Side-chain recognition of ribosomal protein bS20 by an antibody Fv

The surface covered by the antibody lay mainly along two helical stretches of the small ribosomal subunit protein bS20 from Synechococcus sp. and ran on into its C-terminal tail. It mixed exposed hydrophobic side chains with basic, acidic and small polar groups.

Target sequence: MANNKSSKKRVEIGERNRLQNKAYKSALRTLMKRCFTACSAYIEAPGDEAKTTLTTSLNAAFSKIDKAVKRGVMHRNAGAHQKSRLSIAVKRAIEPSVS

Starting Fv: VH: EVQLVQSGGGLVQPGRSLRLSCTASGFKLSRSAMSWVRQAPGKGLEWVGFIKRKAEGYTTEYAASVKGRFTISRDDSKSIAYLQMNSLKTEDTAVYYCTRWLVDESYWGQGTLVTVSS VL: DVVMTQSPLSLPVTPGEPASISCRSSQSRDNRDNHLFRDWYLQKPGQSPQLLIYLDEMQASGVPDRFSGSGSGTDFTLKISRVEAEDVGVYYCMQIYGYSPMTFGPGTKVDIK

Predicted starting complex, target first:
Amino acid sequence: MANNKSSKKRVEIGERNRLQNKAYKSALRTLMKRCFTACSAYIEAPGDEAKTTLTTSLNAAFSKIDKAVKRGVMHRNAGAHQKSRLSIAVKRAIEPSVS
Amino acid sequence: EVQLVQSGGGLVQPGRSLRLSCTASGFKLSRSAMSWVRQAPGKGLEWVGFIKRKAEGYTTEYAASVKGRFTISRDDSKSIAYLQMNSLKTEDTAVYYCTRWLVDESYWGQGTLVTVSS
Amino acid sequence: DVVMTQSPLSLPVTPGEPASISCRSSQSRDNRDNHLFRDWYLQKPGQSPQLLIYLDEMQASGVPDRFSGSGSGTDFTLKISRVEAEDVGVYYCMQIYGYSPMTFGPGTKVDIK
């Protein structure tokens, strides 16, 4: 190794980044679960309070996805995919089928 | 607690009819679609059909294998979904489940055996 | 018509070892993931199916952390990090595309060897 101090610092930075990314992904999963649970709750009991809960949880999950993409924890295409999964679940919960 | 309790079923001859019932509790059936899924002995799960909720006009769809012979209906005031099976064939022999799919949850009845045999 | 396949169809396992089950949809390569609901169900002997994983990767309520899922394109996978004796049964993948009917895979029988 050209510099033992420099190599040790890179290992420490890598470990910190791995832990931060894991925390981001875990937090995102929690927010997405809340949104999907709110979708199911709206289906069971539609109303203004249930709609507000659903909208709030959707916005929180979207914000977290945007931050994850901005920080490089998640590729832009993966972020778009997760937003789309949230959106179609919300749409199915709120809007009746037309067929 | 959500429960789907099934009744009906039994042994019938080919060409005859049966009506299965699925009684819902712990939620308002009028706000929910209901599906029927069957499982032939030793085989996998096969979707039979569904009925949409009141807000969606109670429309129905059926698997090709049962279309024209089976009719799904519901009585929201009694919290019961029905599967009317006409012109039964031996290949309709199965355990029939009513099921309620939600995004993060899935509820299934206990299953009702229908045996179609001469 | 959508055809679902599963691999393997039979999976003998030793407790404590990992297991992996794959599901593939015959849907075209234009199968937009933003319209898919892809779930995994376990049917234990003598029981009705129960939901394990929804939307490729989300654990249903009460499902142990050893169960995980992932999905890409027309493929999605269930993994069990350390199989336990209580995990015996038949695992079914299921897909809903938009507002379409449920489509089930043929099932994977997991058994203790």

All structures and binding outcomes described here were computed, and none came from an experiment. Residues are numbered sequentially along each chain, not by an antibody numbering scheme. Antibody residues are labelled heavy-chain or light-chain, and unlabelled ones belong to the target. Each mutant was built on and compared with the current lead, initially the starting Fv.

1. Light-chain Met58→Phe, in CDR-L2, ranked far higher than the starting Fv. The methionine had rested against target Arg29, Lys33 and Phe36, and the phenylalanine kept these neighbours while also reaching Met32. A flat, rigid ring probably suited this patch, where it could meet both hydrophobic residues and the aliphatic stems of the basic ones. Elsewhere, some contacts shifted, and the hydrogen bond from heavy-chain Lys52 to Ser97 was lost. This mutant became the current lead.

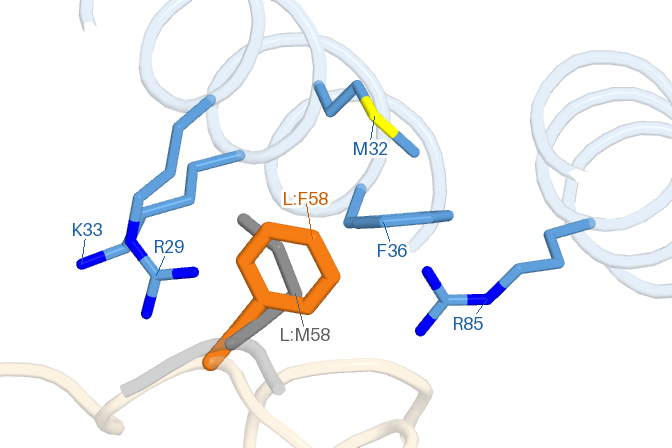
Light-chain Met58→Phe beside target Arg29, Met32, Lys33 and Phe36, with the old side chain gray, the new one orange and target residues blue. Throughout, dashed lines are the polar contacts of just the one model drawn; a bond that most other predictions lack is treated as absent in the text.

2. With light-chain Tyr99→Asp, in CDR-L3, computed binding stayed about level. The tyrosine had lain against target Arg92 and Ser97, whereas the aspartate formed a salt bridge with the first and a hydrogen bond with the second. Polar bonding apparently compensated for the missing ring without surpassing it. The mutation was not kept.

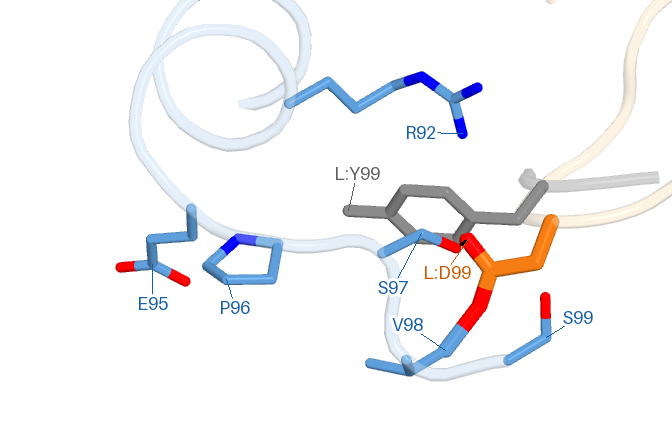
Light-chain Tyr99→Asp near target Arg92 and Ser97.

3. Heavy-chain Arg31→Ser together with light-chain Phe58→Val was predicted to be very harmful. The arginine, in CDR-H1, had hydrogen-bonded to the backbone of target Glu44 and touched Pro46, while the phenylalanine had covered the patch around Met32. The mutant could not be placed reliably on the target, so its contacts were unknown. Both replacements were shorter and may have fallen short of their partners, but their effects could not be separated.

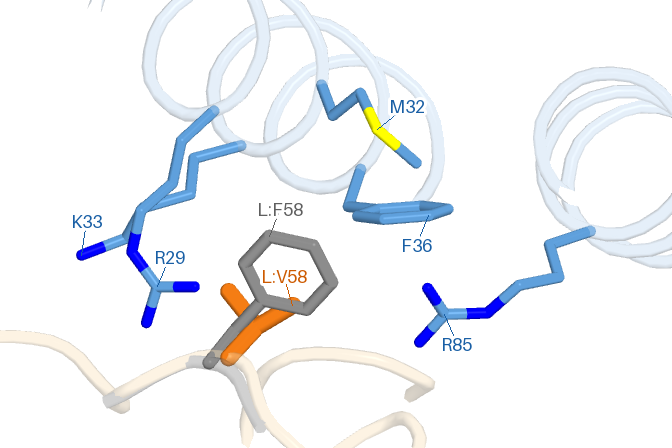
Light-chain Phe58→Val, overlaid on the earlier design's pose, with target Arg29, Met32, Lys33 and Phe36.

4. Computed binding went up with heavy-chain Arg31→Tyr and heavy-chain Tyr107→Asn. The new tyrosine gave up the arginine's backbone hydrogen bond but spread across target Glu44, Ala45 and Pro46, a plausible seat for a ring because aromatic faces pair well with proline. In CDR-H3, the old tyrosine had only grazed Glu44, and the asparagine made no lasting contact. Heavy-chain Phe27 also met Glu44, and the bond from heavy-chain Lys52 to Ser97 returned. Neither mutation could be credited alone, and both passed into the current lead.

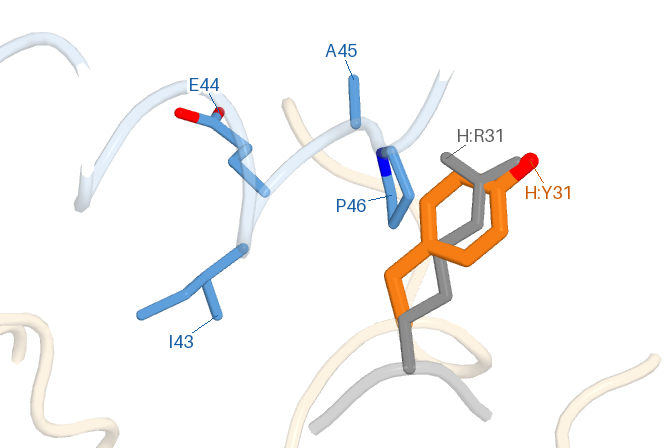
Heavy-chain Arg31→Tyr alongside target Glu44, Ala45 and Pro46.

5. Light-chain His35→Tyr, in CDR-L1, was predicted to be harmless but brought no gain. The histidine had touched target Ile88, and the tyrosine extended to Lys91 and Arg92 as well. Added contact with such flexible, exposed side chains may have been worth little. The histidine stayed.

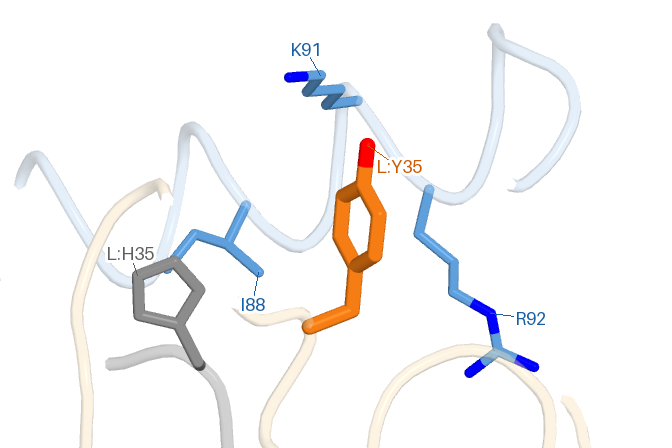
Light-chain His35→Tyr with target Ile88, Lys91 and Arg92.

6. The light-chain Glu57→Arg mutant ranked far lower. This CDR-L2 glutamate had formed salt bridges with target Arg29 and Arg85, along with a backbone hydrogen bond to Arg29. The mutant adopted a different pose, in which the arginine hydrogen-bonded to Ser84. A positive charge between the target arginines would have replaced attraction with repulsion, which probably explained the move.

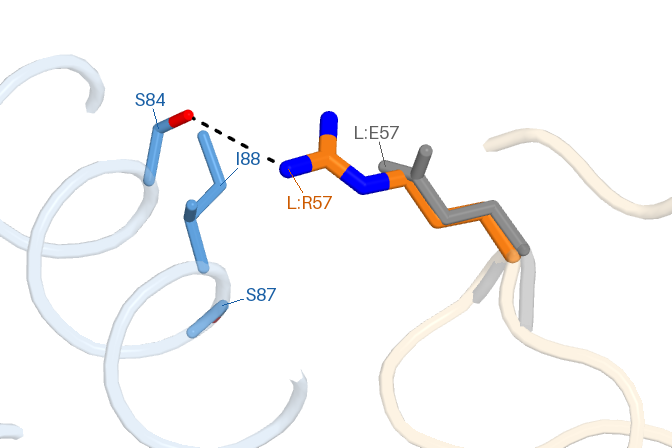
Light-chain Glu57→Arg, with the old binder overlaid on the new pose, near target Ser84, Ser87 and Ile88.

7. Combining light-chain Asp33→Asn and light-chain Asn34→Arg left the ranking essentially unchanged. Neither residue at the first of these CDR-L1 positions engaged the target steadily. At the second, a hydrogen bond to target Ser84 gave way to a glancing contact with Ile88. That bond thus seemed dispensable, unless the two mutations offset each other. Neither was retained.

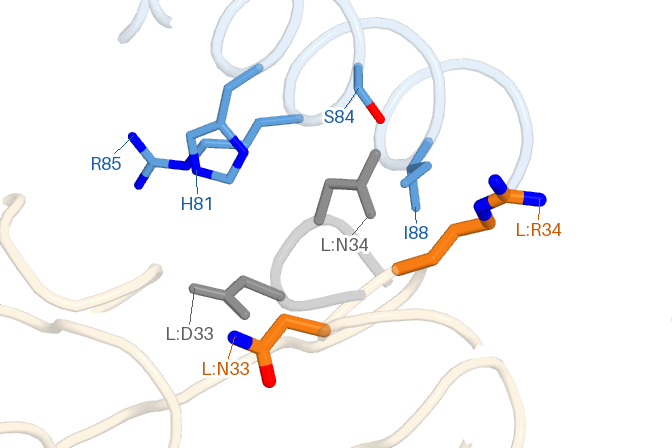
Light-chain Asn34→Arg and Asp33→Asn, with target Ser84 and Ile88.

8. Heavy-chain Arg100→Lys with light-chain Phe58→Trp lowered computed binding. In CDR-H3, the lysine made a salt bridge to target Glu44, which the arginine had only brushed in the current lead. The tryptophan met the same residues as the phenylalanine, but hydrogen bonds from light-chain Gln59 to Arg29 and from the light-chain Gly98 backbone to Arg92 disappeared. The bulkier ring may have nudged the light chain out of place, although the lysine could also have been responsible.

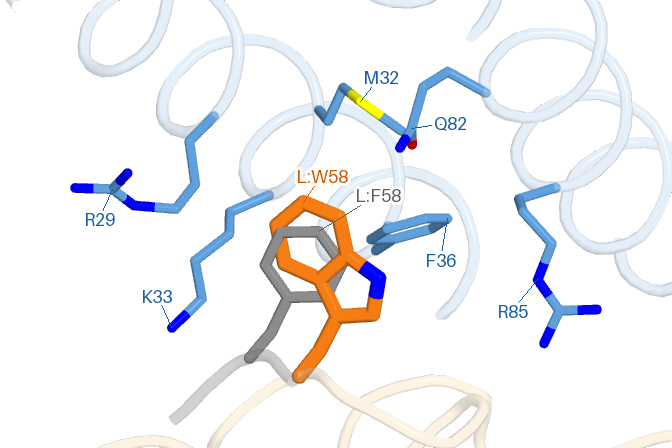
Light-chain Phe58→Trp among target Arg29, Met32, Lys33 and Phe36.

9. Light-chain Leu55→Gly, in CDR-L2, sent computed binding sharply down. The backbone hydrogen bond to target Arg85 survived, but the leucine's hydrophobic contact with Phe36 was gone. Light-chain Phe37 now touched Phe36, evidently without making up the loss, and the heavy chain lost its hydrogen bonds to Ser97. Glycine probably left a gap and may also have loosened the loop.

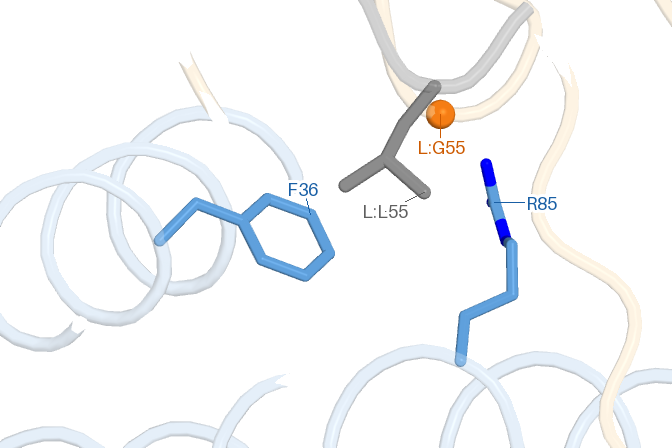
Light-chain Leu55→Gly beside target Phe36 and Arg85.

10. A large predicted drop in binding followed light-chain Tyr54→Leu. Although it belonged to the framework, this tyrosine had pressed against target Phe36, which the leucine scarcely reached. Hydrophobic character alone appeared insufficient here, suggesting that the breadth of the ring, or its pairing with another aromatic, mattered.

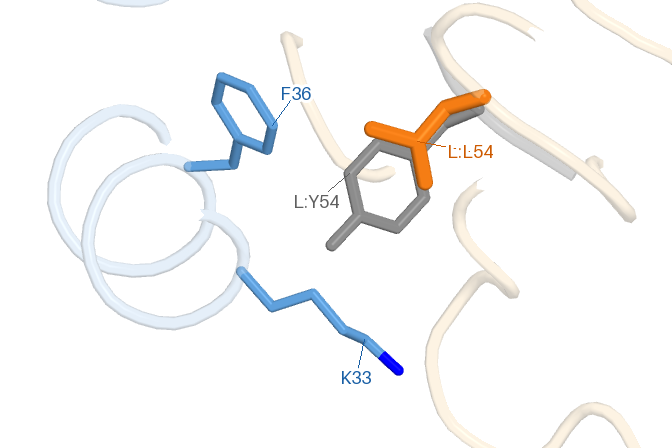
Light-chain Tyr54→Leu near target Lys33 and Phe36.

11. The mutant carrying heavy-chain Arg100→Lys and light-chain Tyr99→Phe ranked lower. The lysine again bridged to target Glu44. The phenylalanine left the tyrosine's partners, Arg92 and Ser97, and merely skimmed Val98, while the heavy-chain hydrogen bonds to Ser97 were lost. The missing hydroxyl may have helped to position the ring. However, the lysine was shared with mutant 8 and remained a possible cause of both declines.

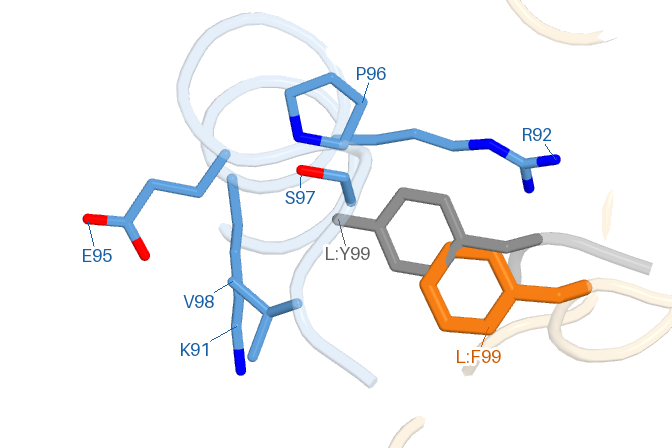
Light-chain Tyr99→Phe with target Arg92, Ser97 and Val98.

12. Light-chain Glu57→Tyr plus light-chain Gly98→Arg proved very harmful in the prediction, and no dependable pose emerged. The first mutation removed the acid that had paired with target Arg29 and Arg85. The second put a large positive side chain in CDR-L3, where the glycine backbone had bonded to Arg92. Either could have disrupted the interface, though the result agreed with the need for an acid suggested by mutant 6.

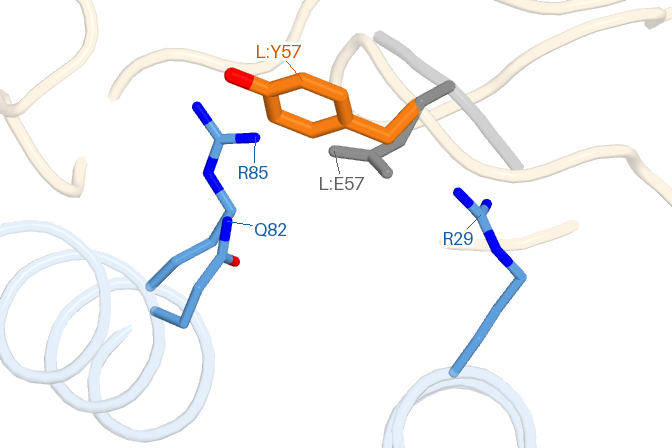
Light-chain Glu57→Tyr with target Arg29, Gln82 and Arg85.

13. Computed binding fell when heavy-chain Glu56→Tyr was paired with light-chain Tyr99→Lys. The CDR-H2 glutamate had touched target Pro96 and hydrogen-bonded to the backbone of Ser97, whereas the tyrosine lay against Glu95 and Pro96 without that bond. The lysine found no stable partner, perhaps because Arg92 repelled it, and the light-chain Gly98 bond to Arg92 also vanished. Both mutations gave up interactions, so either may have contributed.

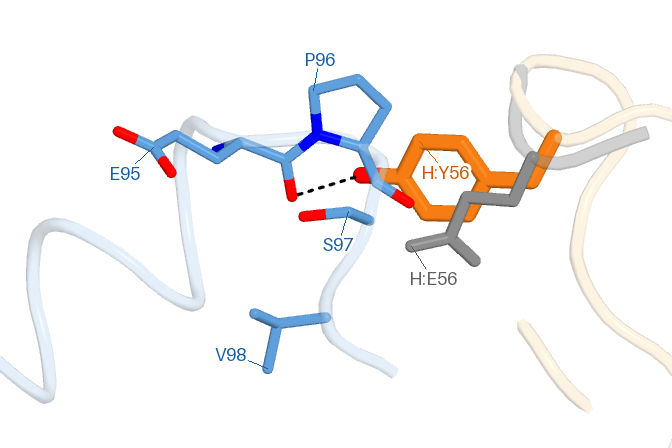
Heavy-chain Glu56→Tyr near target Glu95, Pro96 and Ser97.

14. Heavy-chain Glu56→Tyr, this time with light-chain Phe37→Tyr, was predicted to be harmful. The heavy-chain tyrosine ran along target Pro96, Ser97 and Val98, again without the glutamate's hydrogen bond. In CDR-L1, the added hydroxyl left the ring touching Arg92 but no longer Ala89, possibly because it was poorly accommodated beside that nonpolar residue. Mutants 13 and 14 together hinted that the tail preferred a hydrogen-bond acceptor to broader ring contact, but neither isolated the change.

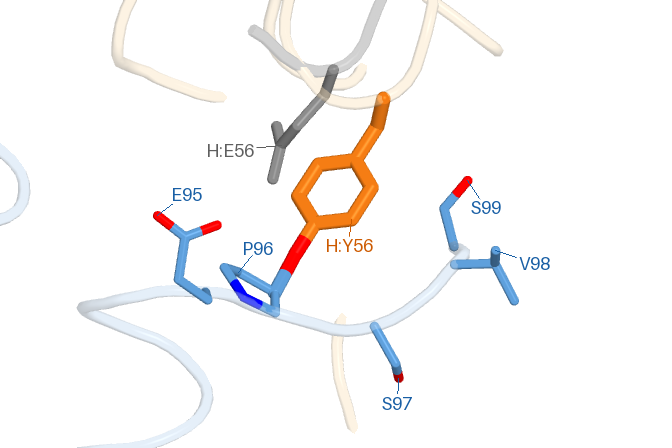
Heavy-chain Glu56→Tyr along target Pro96, Ser97 and Val98.

15. Heavy-chain Tyr31→Asp with light-chain Tyr54→Leu ranked far below the current lead. The aspartate kept contact with target Pro46 but not with Ala45 or the like-charged Glu44. The leucine did meet Phe36 this time, though apparently without replacing the ring. Since it had caused a large drop by itself in mutant 10, little could be concluded about the aspartate.

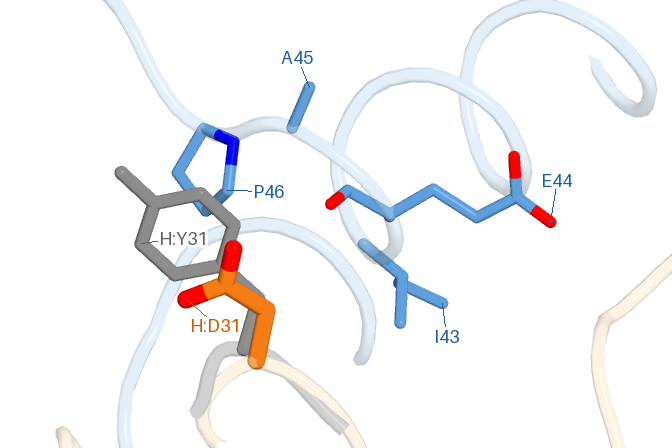
Heavy-chain Tyr31→Asp beside target Glu44, Ala45 and Pro46.

16. With light-chain Phe58→Leu, computed binding went steeply down. The phenylalanine had spanned target Arg29, Met32, Lys33 and Phe36, while the leucine mutant yielded no trustworthy pose in which to read contacts. Because the original methionine had supported a defined interface, shape seemed to count as well as hydrophobicity. Branched leucine, like the valine of mutant 3, may have been unable to lie along the helix as a ring or flexible chain could.

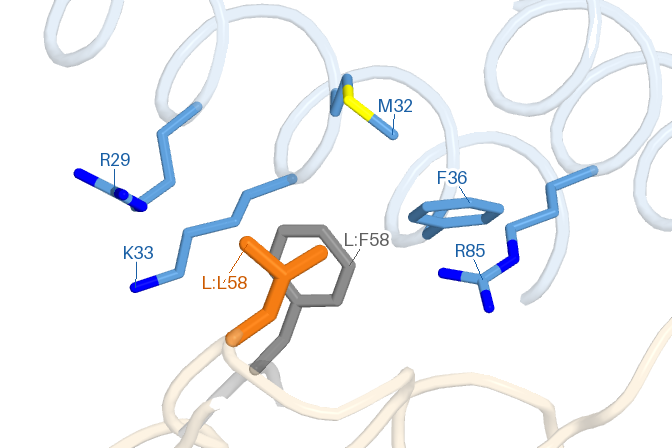
Light-chain Phe58→Leu with target Arg29, Met32, Lys33 and Phe36.

17. Heavy-chain Glu105→Arg together with light-chain Asp33→Pro ranked higher. The CDR-H3 glutamate had sat close to target Glu44, a like charge, whereas the arginine formed a salt bridge with it and leaned against Ser40. Turning repulsion into attraction was the likeliest explanation. The proline, like the aspartate, had no steady target contact, but it might have helped by stiffening CDR-L1, and the two mutations were not tested apart. Both entered the current lead.

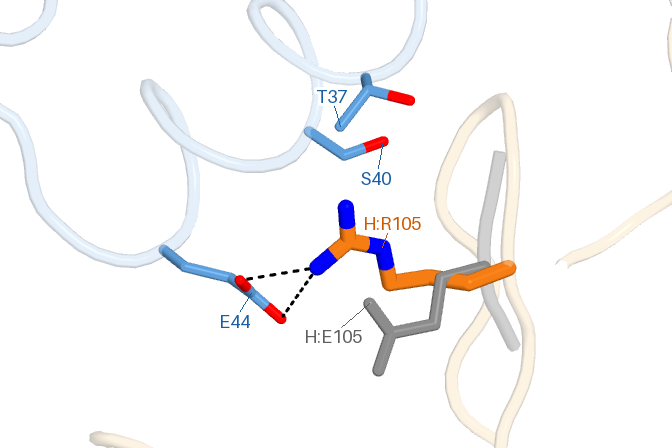
Heavy-chain Glu105→Arg with target Thr37, Ser40 and Glu44.

Mutant 17 was the best design overall, ranking far higher than the starting Fv with a confidently predicted interface. It carried heavy-chain Arg31→Tyr, Glu105→Arg and Tyr107→Asn, and light-chain Asp33→Pro and Met58→Phe.

Final Fv: VH: EVQLVQSGGGLVQPGRSLRLSCTASGFKLSYSAMSWVRQAPGKGLEWVGFIKRKAEGYTTEYAASVKGRFTISRDDSKSIAYLQMNSLKTEDTAVYYCTRWLVDRSNWGQGTLVTVSS VL: DVVMTQSPLSLPVTPGEPASISCRSSQSRDNRPNHLFRDWYLQKPGQSPQLLIYLDEFQASGVPDRFSGSGSGTDFTLKISRVEAEDVGVYYCMQIYGYSPMTFGPGTKVDIK

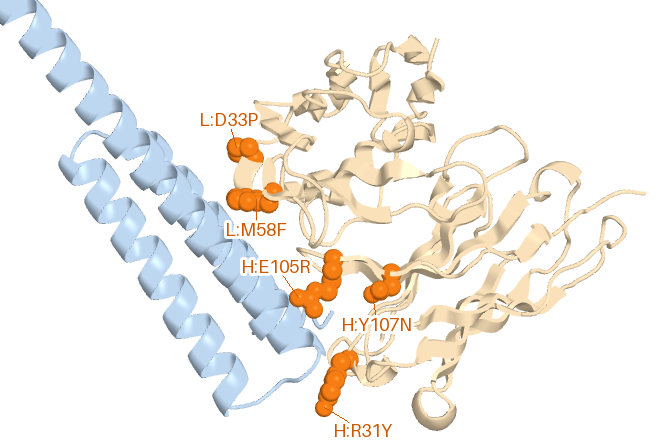
The whole final complex, with the target pale blue, the binder pale orange and side chains that differ from the start as orange spheres.

The predictions favored, above all, close hydrophobic cover of target Phe36 and its surroundings, supplied by light-chain Tyr54, Leu55 and Phe58. Beside this cluster, they favored an acid, light-chain Glu57, between Arg29 and Arg85. Evidence from paired mutations also supported a positive heavy-chain Arg105 opposite Glu44, an aromatic heavy-chain Tyr31 over Pro46 and a hydrogen-bond acceptor, heavy-chain Glu56, at the Ser97 backbone. Heavy-chain Leu102, Val103 and Asp104 contacted the helix around Ser40 but were never varied.

Light-chain position 99 accepted either tyrosine or aspartate beside Arg92, while changes at light-chain positions 33 to 35 were tolerated. The predictions argued against branched aliphatic replacements for the rings at light-chain positions 54 and 58, removal of the light-chain Leu55 side chain, and like charges facing each other across the interface. An extra contact or salt bridge did not by itself ensure better computed binding.